An arginine on a helix stands out in this site on the target, an anti-sigma factor antagonist from Bacteroidales. It shares the surface with a hydrophobic patch and several lysines, and the binder facing them is a nanobody. Every structure and every effect on binding described here is computed, not measured.

The target sequence is: MEKYEIHSVGSVLDSNTSGDEQAKIVALIEQGHSVALDLSGCSYVSSAGLRVMLYAFKLAKAKSRDVCLVGVSQEVKDVMHMTGFDKFFRFYQTLDELSQP

The starting nanobody is: QVQLQESGGGLVQAGGSLRLSCTTSGFLSDGDIISWFRQAPGEEREFVGAIDVEDGSTDYADSVEGRFTISRDNAKNTFYLQMNSLKTEDTAVYYCARVNLLGSSSRIWEVYDVWGQGTQVTVSS

Predicted starting complex, target first:
Amino acid sequence: MEKYEIHSVGSVLDSNTSGDEQAKIVALIEQGHSVALDLSGCSYVSSAGLRVMLYAFKLAKAKSRDVCLVGVSQEVKDVMHMTGFDKFFRFYQTLDELSQP
Amino acid sequence: QVQLQESGGGLVQAGGSLRLSCTTSGFLSDGDIISWFRQAPGEEREFVGAIDVEDGSTDYADSVEGRFTISRDNAKNTFYLQMNSLKTEDTAVYYCARVNLLGSSSRIWEVYDVWGQGTQVTVSS
Repeated sequence: MEKYEIHSVGSVLDSNTSGDEQAKIVALIEQGHSVALDLSGCSYVSSAGLRVMLYAFKLAKAKSRDVCLVGVSQEVKDVMHMTGFDKFFRFYQTLDELSQP
Repeated sequence: QVQLQESGGGLVQAGGSLRLSCTTSGFLSDGDIISWFRQAPGEEREFVGAIDVEDGSTDYADSVEGRFTISRDNAKNTFYLQMNSLKTEDTAVYYCARVNLLGSSSRIWEVYDVWGQGTQVTVSS
């Protein structure tokens, strides 16, 4: 079972917020953690946000770790599916699902 | 400056096979992803599959899983889309595109910052 550090994303992940979010997520990965991105409070992801998520995933993968997504809205999932970005990640509905045996 | 160009399209009978090429000019970084899309007339672009430039791992749309394979020839700086067991619904213009992890655009399709011109695949019954 993968053990994840939880990082909650704010209401918008776009070009204005993505630099700060990337720095926080990268710091967790550099410490050797897999990261669960909690998007349950996030209503919007731009292309800049998609890049941050993929960058973090690839950085974690290089360290044999993972980035997963929690609570992603259907609207955001549809955008990720359209671009093919959904193929890179595991999706969970709630944080409780991360602790399932 | 990276440029992409597709080739290898053509007319093929259903059940047949075709290999498309995506030739890169310029420098790709290890962080890049090369993806294939297709677009039939009057339809939106549809994701087909992707390859991670760094480790060669691939992912595919459900509609093509098991029939299409993406590979890379490092010596020729070329990515291939091998299409087997072709169906008439596979008829489309096929594009390759690059994800640039360092871009800052807000528009969703601009996550792919370089696109080829496309190559036509026509599958006849």

Residues are numbered sequentially along each chain, not by an antibody scheme. The arginine is the target's R51, and the nanobody meets it with CDR3, the third of its binding loops. CDR2 faces the target's K58 and K61, while CDR1 reaches its F88. Each candidate is built on the best design so far, the incumbent, and compared with it.

What does V99L, in CDR3, do to the starting design? The candidate is predicted to bind worse and is set aside. Valine rests against the target's F85, and the longer leucine also reaches L54. However, the binder's L101 loses target Y55 and its Y112 loses target F85, so the added bulk may unsettle its neighbours in this design.

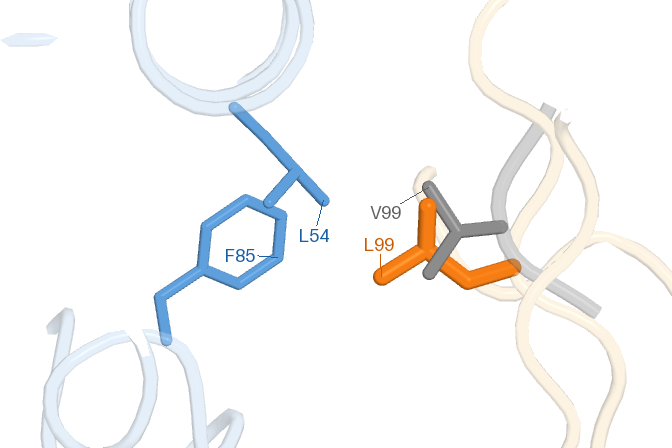
V99L is shown with the old side chain in gray, the new one in orange, and target L54 and F85 in blue. Each close-up shows one of several predicted models, with close polar atoms joined by dashes; the text follows the consensus of the predictions, so the two can differ.

How does E110D, further along CDR3, fare? Predicted binding is about the same, and the incumbent stays. Both acids engage the target's R51 through a backbone hydrogen bond, which plausibly depends little on side-chain length.

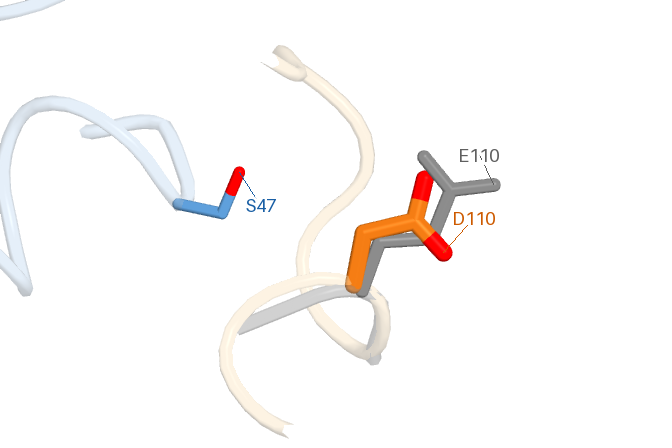
E110D is shown near target S47.

What follows from G31Q in CDR1? There is no real change in predicted binding, so it is not kept. Glycine only grazes the target's K58. Glutamine brushes both Y55 and K58 on the target without settling against either.

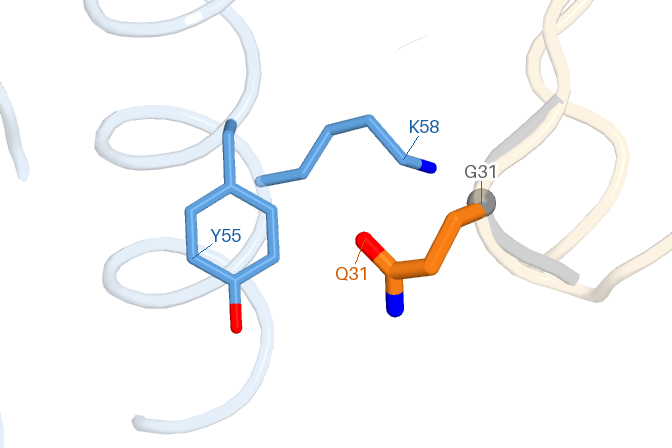
G31Q appears with target Y55 and K58.

How does the CDR2 replacement E54Y compare? It is predicted to bind about as well as the incumbent, which remains. The glutamate's salt bridge to target K58 disappears and tyrosine finds no lasting partner, while the binder's I33 gains contact with target L54. Either the bridge contributes little or the new packing offsets its loss.

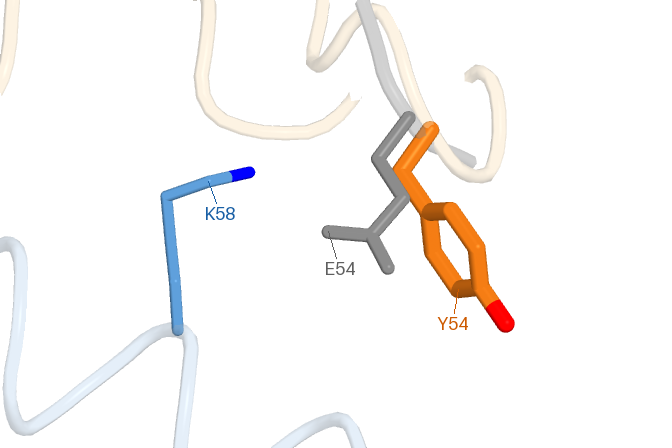
E54Y is drawn beside target K58.

What happens with S105T in CDR3? Predicted binding gets worse, and serine stays. Threonine keeps the same backbone hydrogen bonds with target S47 and A48. Elsewhere, the binder's V111 loses target S47 and its I33 picks up target L54. A branched side chain may constrain this stretch of loop, though the contacts give no clear cause.

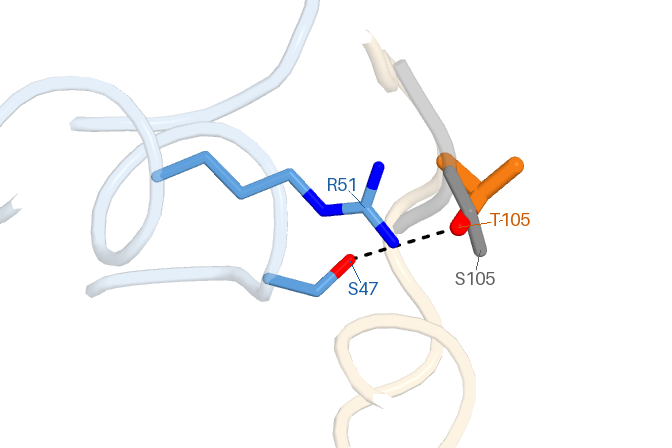
S105T is shown with target S47 and R51.

What is the effect of G31L in CDR1? This candidate is predicted to bind better and becomes the incumbent. Where glycine merely skimmed target K58, leucine lies against target Y55. The binder's D30 gains a backbone hydrogen bond to target K58, its L101 trades target Y55 for R51, and its V111 leaves target S47. A nonpolar side chain probably suits the tyrosine ring, which would explain why polar glutamine made no difference here.

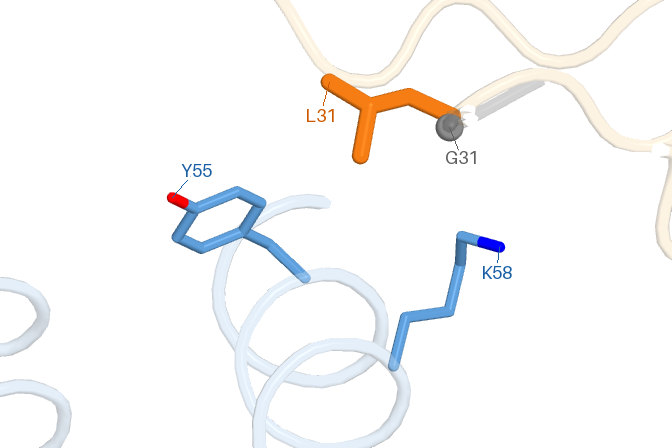
G31L appears beside target Y55 and K58.

Where does D55Y, in the binder's CDR2, leave the design? It is predicted to bind far worse and is dropped. The aspartate forms a salt bridge with target K61, whereas tyrosine leans on target A62. The binder's S105 and S106 also lose their backbone-to-backbone hydrogen bonds with target A48 and S47, respectively. Contact with a small alanine seems a poor exchange for a charge pair.

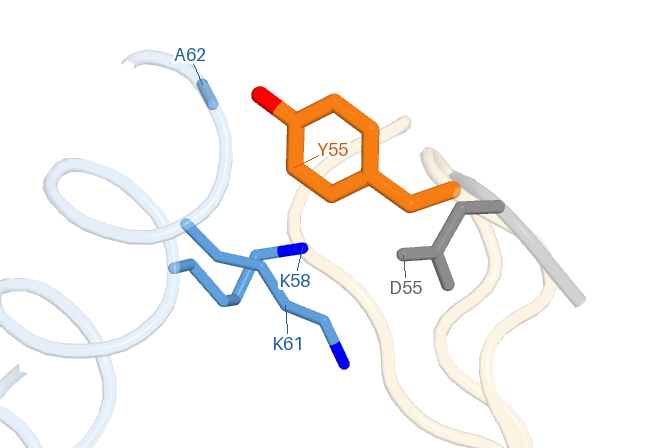
The binder's D55Y is shown with target K58, K61 and A62.

How does I33M in CDR1 turn out? The prediction is for worse binding, so isoleucine remains. Methionine keeps the contact with target F88 and adds L54, but the binder's E54 loses its salt bridge to target K58. Backbone hydrogen bonds from binder S105 to target R51 and from binder S106 to target S47 also go. The flexible chain may fit less snugly than branched isoleucine.

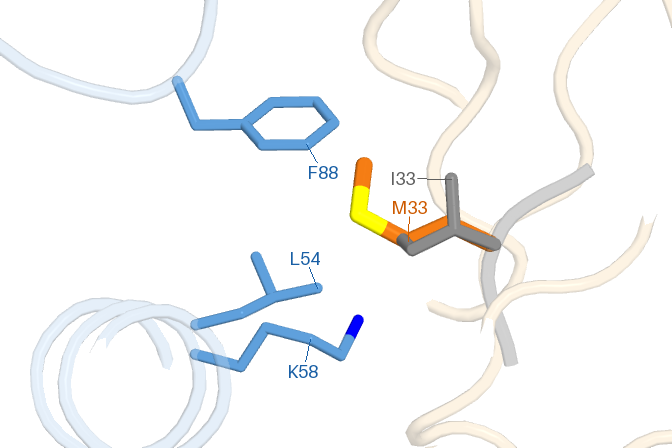
I33M is drawn among target L54, K58 and F88.

What do D52E in CDR2 and S105N in CDR3 do together? The pair is predicted to bind worse, and neither is kept. E52 retains the salt bridges to target K58 and K61 and also touches F88. N105 still hydrogen bonds to target S47 and R51, but lacks serine's backbone bonds with R51 and A48. The binder's D30 and E54 let go of target K58 and its I108 leaves target S46, although its V111 gains target R51. The decline cannot be assigned to either replacement alone.

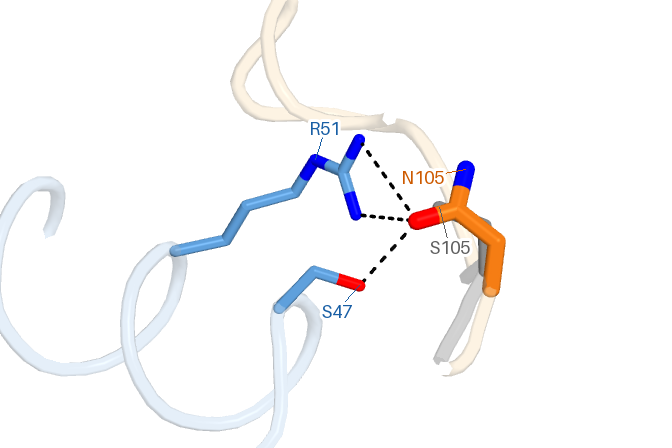
S105N is shown beside target S47 and R51.

With L31 in place, what does E110D do in CDR3? Predicted binding is essentially unchanged, and the incumbent holds. This time the backbone hydrogen bond to target R51 fades to a glancing contact, suggesting that this design depends little on it.

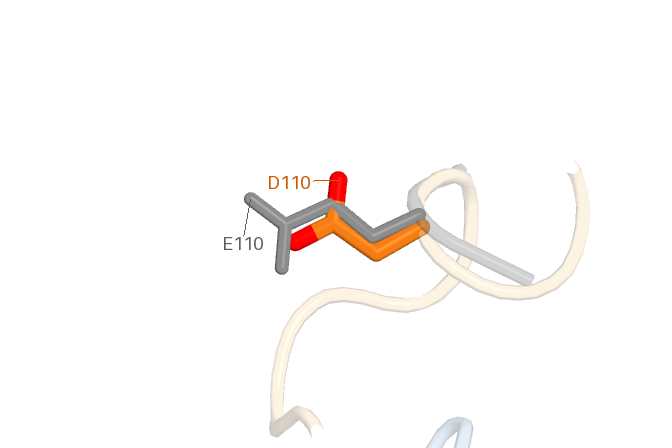
E110D is shown with no target residue close enough to draw.

What comes of G103Y in CDR3? Far worse binding is predicted, so glycine stays. Tyrosine preserves the backbone hydrogen bond to target R51 and lies against that arginine, while the binder's L101 regains target Y55. Yet the binder's S105 loses its hydrogen bonding to target R51 and its side-chain bond to target S47. The ring probably crowds the loop, which may also need glycine's backbone freedom.

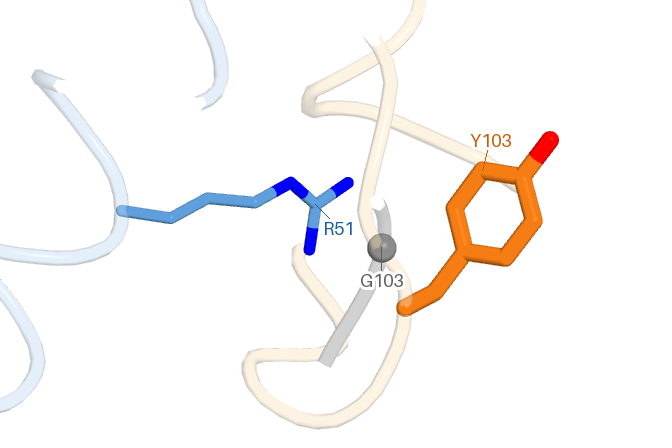
G103Y appears next to target R51.

How does the design respond to S105G in CDR3? It is predicted to bind better, and G105 joins L31 in the incumbent. Of serine's hydrogen bonds with target S47, A48 and R51, glycine keeps only the backbone bond to S47. Meanwhile, the binder's S104 gains a backbone bond to target R51 and its L101 returns to target Y55. Glycine may let the loop settle more comfortably, which fits the poorer predictions for the threonine and asparagine candidates.

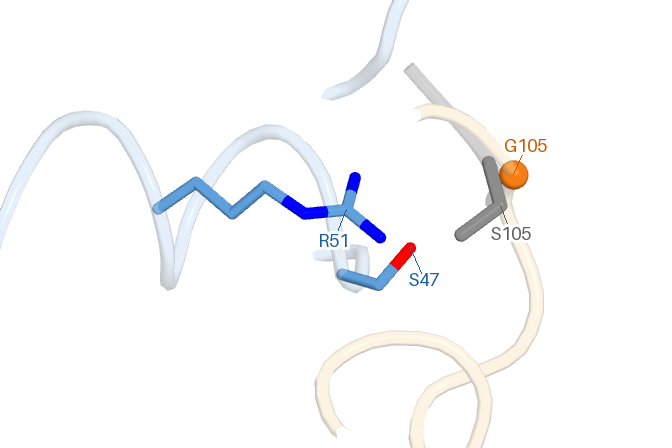
S105G is drawn with target S47 and R51.

What about D55S in the binder's CDR2? This candidate is predicted to bind far worse and is discarded. The salt bridge to target K61 vanishes, and serine makes no stable contact instead. The binder's S57 also loses its hydrogen bond to K61, and its framework residue Y60 loses a backbone bond to target K87. Since both a small and a large neutral residue fare badly here, the missing charge is the likely cause.

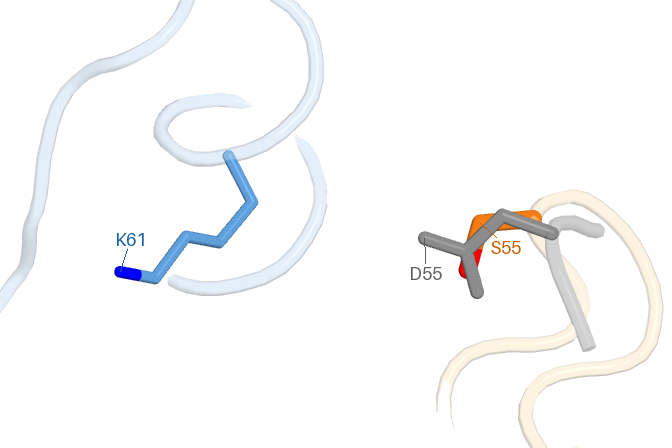
The binder's D55S is shown near target K61.

Now that G105 is present, how does I33M in CDR1 fare? Predicted binding is again worse, and the incumbent stands. Methionine adds target L54 to the existing contact with F88, this time with no losses elsewhere. The contacts do not explain the result, but its recurrence suggests that isoleucine's shape suits this position.

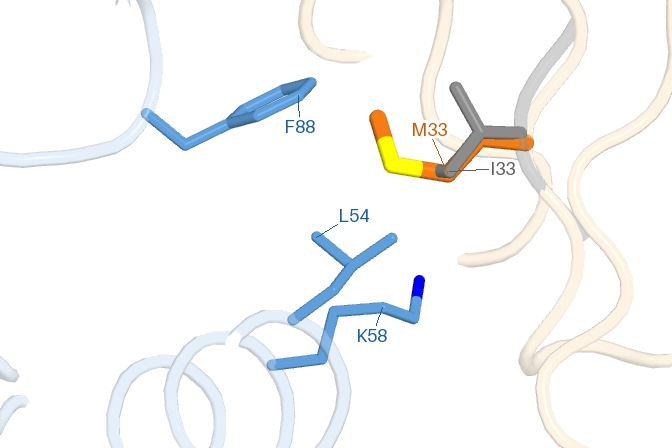
I33M appears with target L54, K58 and F88.

What results from combining V99L and E110D in CDR3? The candidate is predicted to bind better, and both replacements are carried forward. Leucine spans target L54 and F85, where valine met only F85, and aspartate keeps the backbone hydrogen bond to target R51. The binder's Y112 loses target F85. Earlier, V99L alone was unfavorable and E110D alone was neutral, so the gain may depend on their pairing or on the presence of L31 and G105. No candidate separates these possibilities.

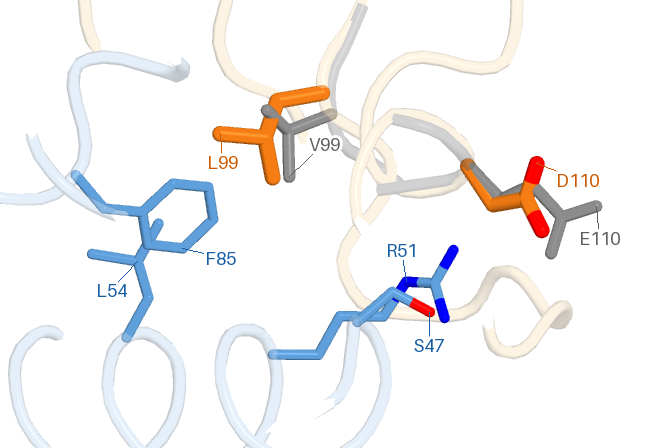
V99L and E110D are shown with target S47, R51, L54 and F85.

What does G105S, restoring serine in CDR3, do to this incumbent? It makes predicted binding far worse, so glycine is retained. Serine keeps the backbone bond to target S47 and adds hydrogen bonds to R51, but the binder's S104 loses its own bond to that arginine. The binder's V111 also shifts from target L50 to R51. A side chain here seems to impose a less favorable loop arrangement, despite the bonds it makes.

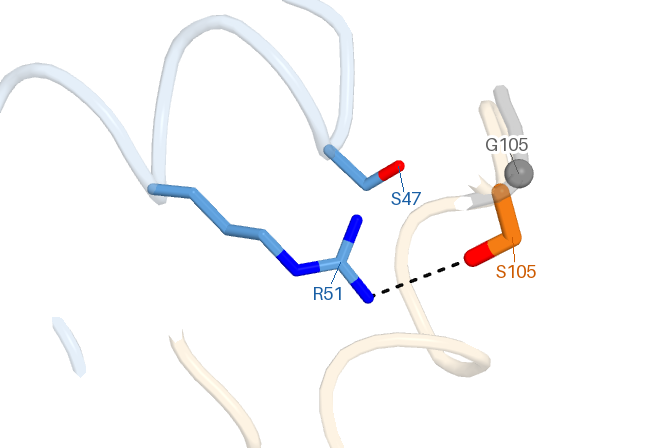
G105S is drawn beside target S47 and R51.

How does D52Q in CDR2 compare? It is predicted to bind far worse and is not adopted. The aspartate's salt bridge to target K58 becomes a hydrogen bond from a neutral amide. In CDR1, D30 loses its backbone bond to target K58 and L31 comes away from target Y55. The charge may hold the lysine where both loops can use it.

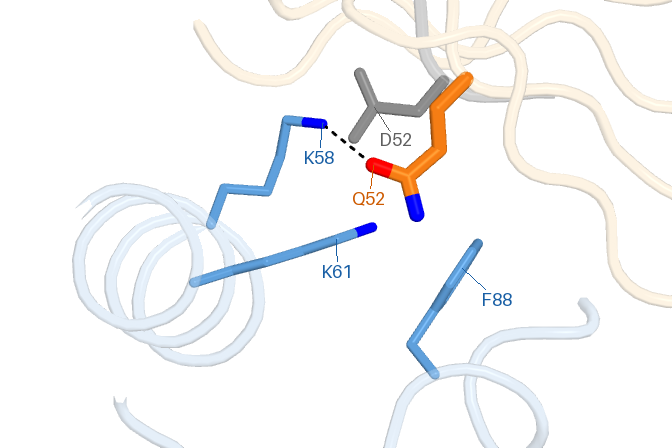
D52Q appears among target K58, K61 and F88.

What is the outcome of Y112T in CDR3? Binding is predicted to be far worse, and tyrosine stays. Its ring rests on target T83 while its hydroxyl hydrogen bonds to that residue's backbone. With threonine, the binder cannot be placed reliably on the target, so there are no new contacts to interpret. Threonine is presumably too short to do the tyrosine's job.

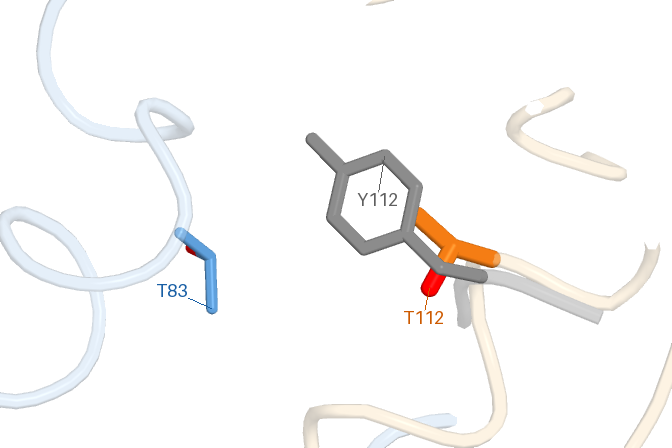
Y112T is shown with target T83.

The best design overall carries G31L, V99L, S105G and E110D. It is predicted to bind far better than the starting nanobody, and its interface is modelled with confidence.

Its sequence is: QVQLQESGGGLVQAGGSLRLSCTTSGFLSDLDIISWFRQAPGEEREFVGAIDVEDGSTDYADSVEGRFTISRDNAKNTFYLQMNSLKTEDTAVYYCARLNLLGSGSRIWDVYDVWGQGTQVTVSS

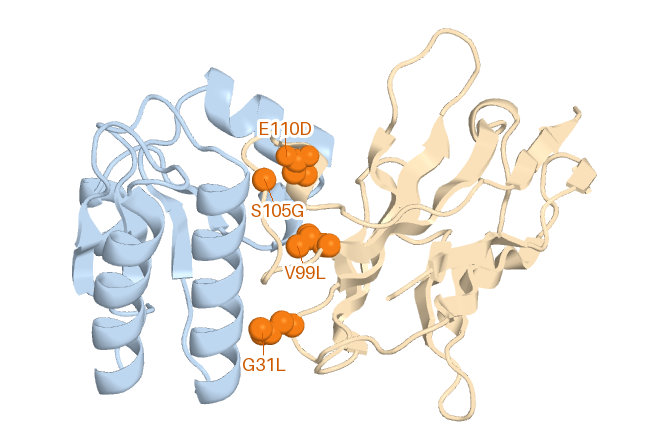
The whole final complex shows the target in pale blue and the binder in pale orange, with side chains that differ from the start as orange spheres.

What, then, does this target want from a binder? Opposite its K58 and K61, the predictions favor negative charge, specifically aspartates at binder positions 52 and 55, while the acid at binder position 54 appears more dispensable. Around the target's S47 and R51, they favor a loop that hydrogen bonds through its backbone, with glycines at binder positions 103 and 105.

On the nonpolar surface, the predictions favor binder L31 against target Y55, binder I33 against target L54 and F88, and binder Y112 both covering and hydrogen bonding to target T83. Binder L99, over target L54 and F85, is supported only together with D110 in a design that already has L31 and G105.

The changes they disfavor are neutralizing the binder's D52 or D55, adding bulk at its positions 103 or 105, putting methionine at 33, and trading the ring at 112 for a short side chain. Extra contacts at the replaced residue often come with worse predicted binding, so each replacement is best judged by what happens across the whole interface.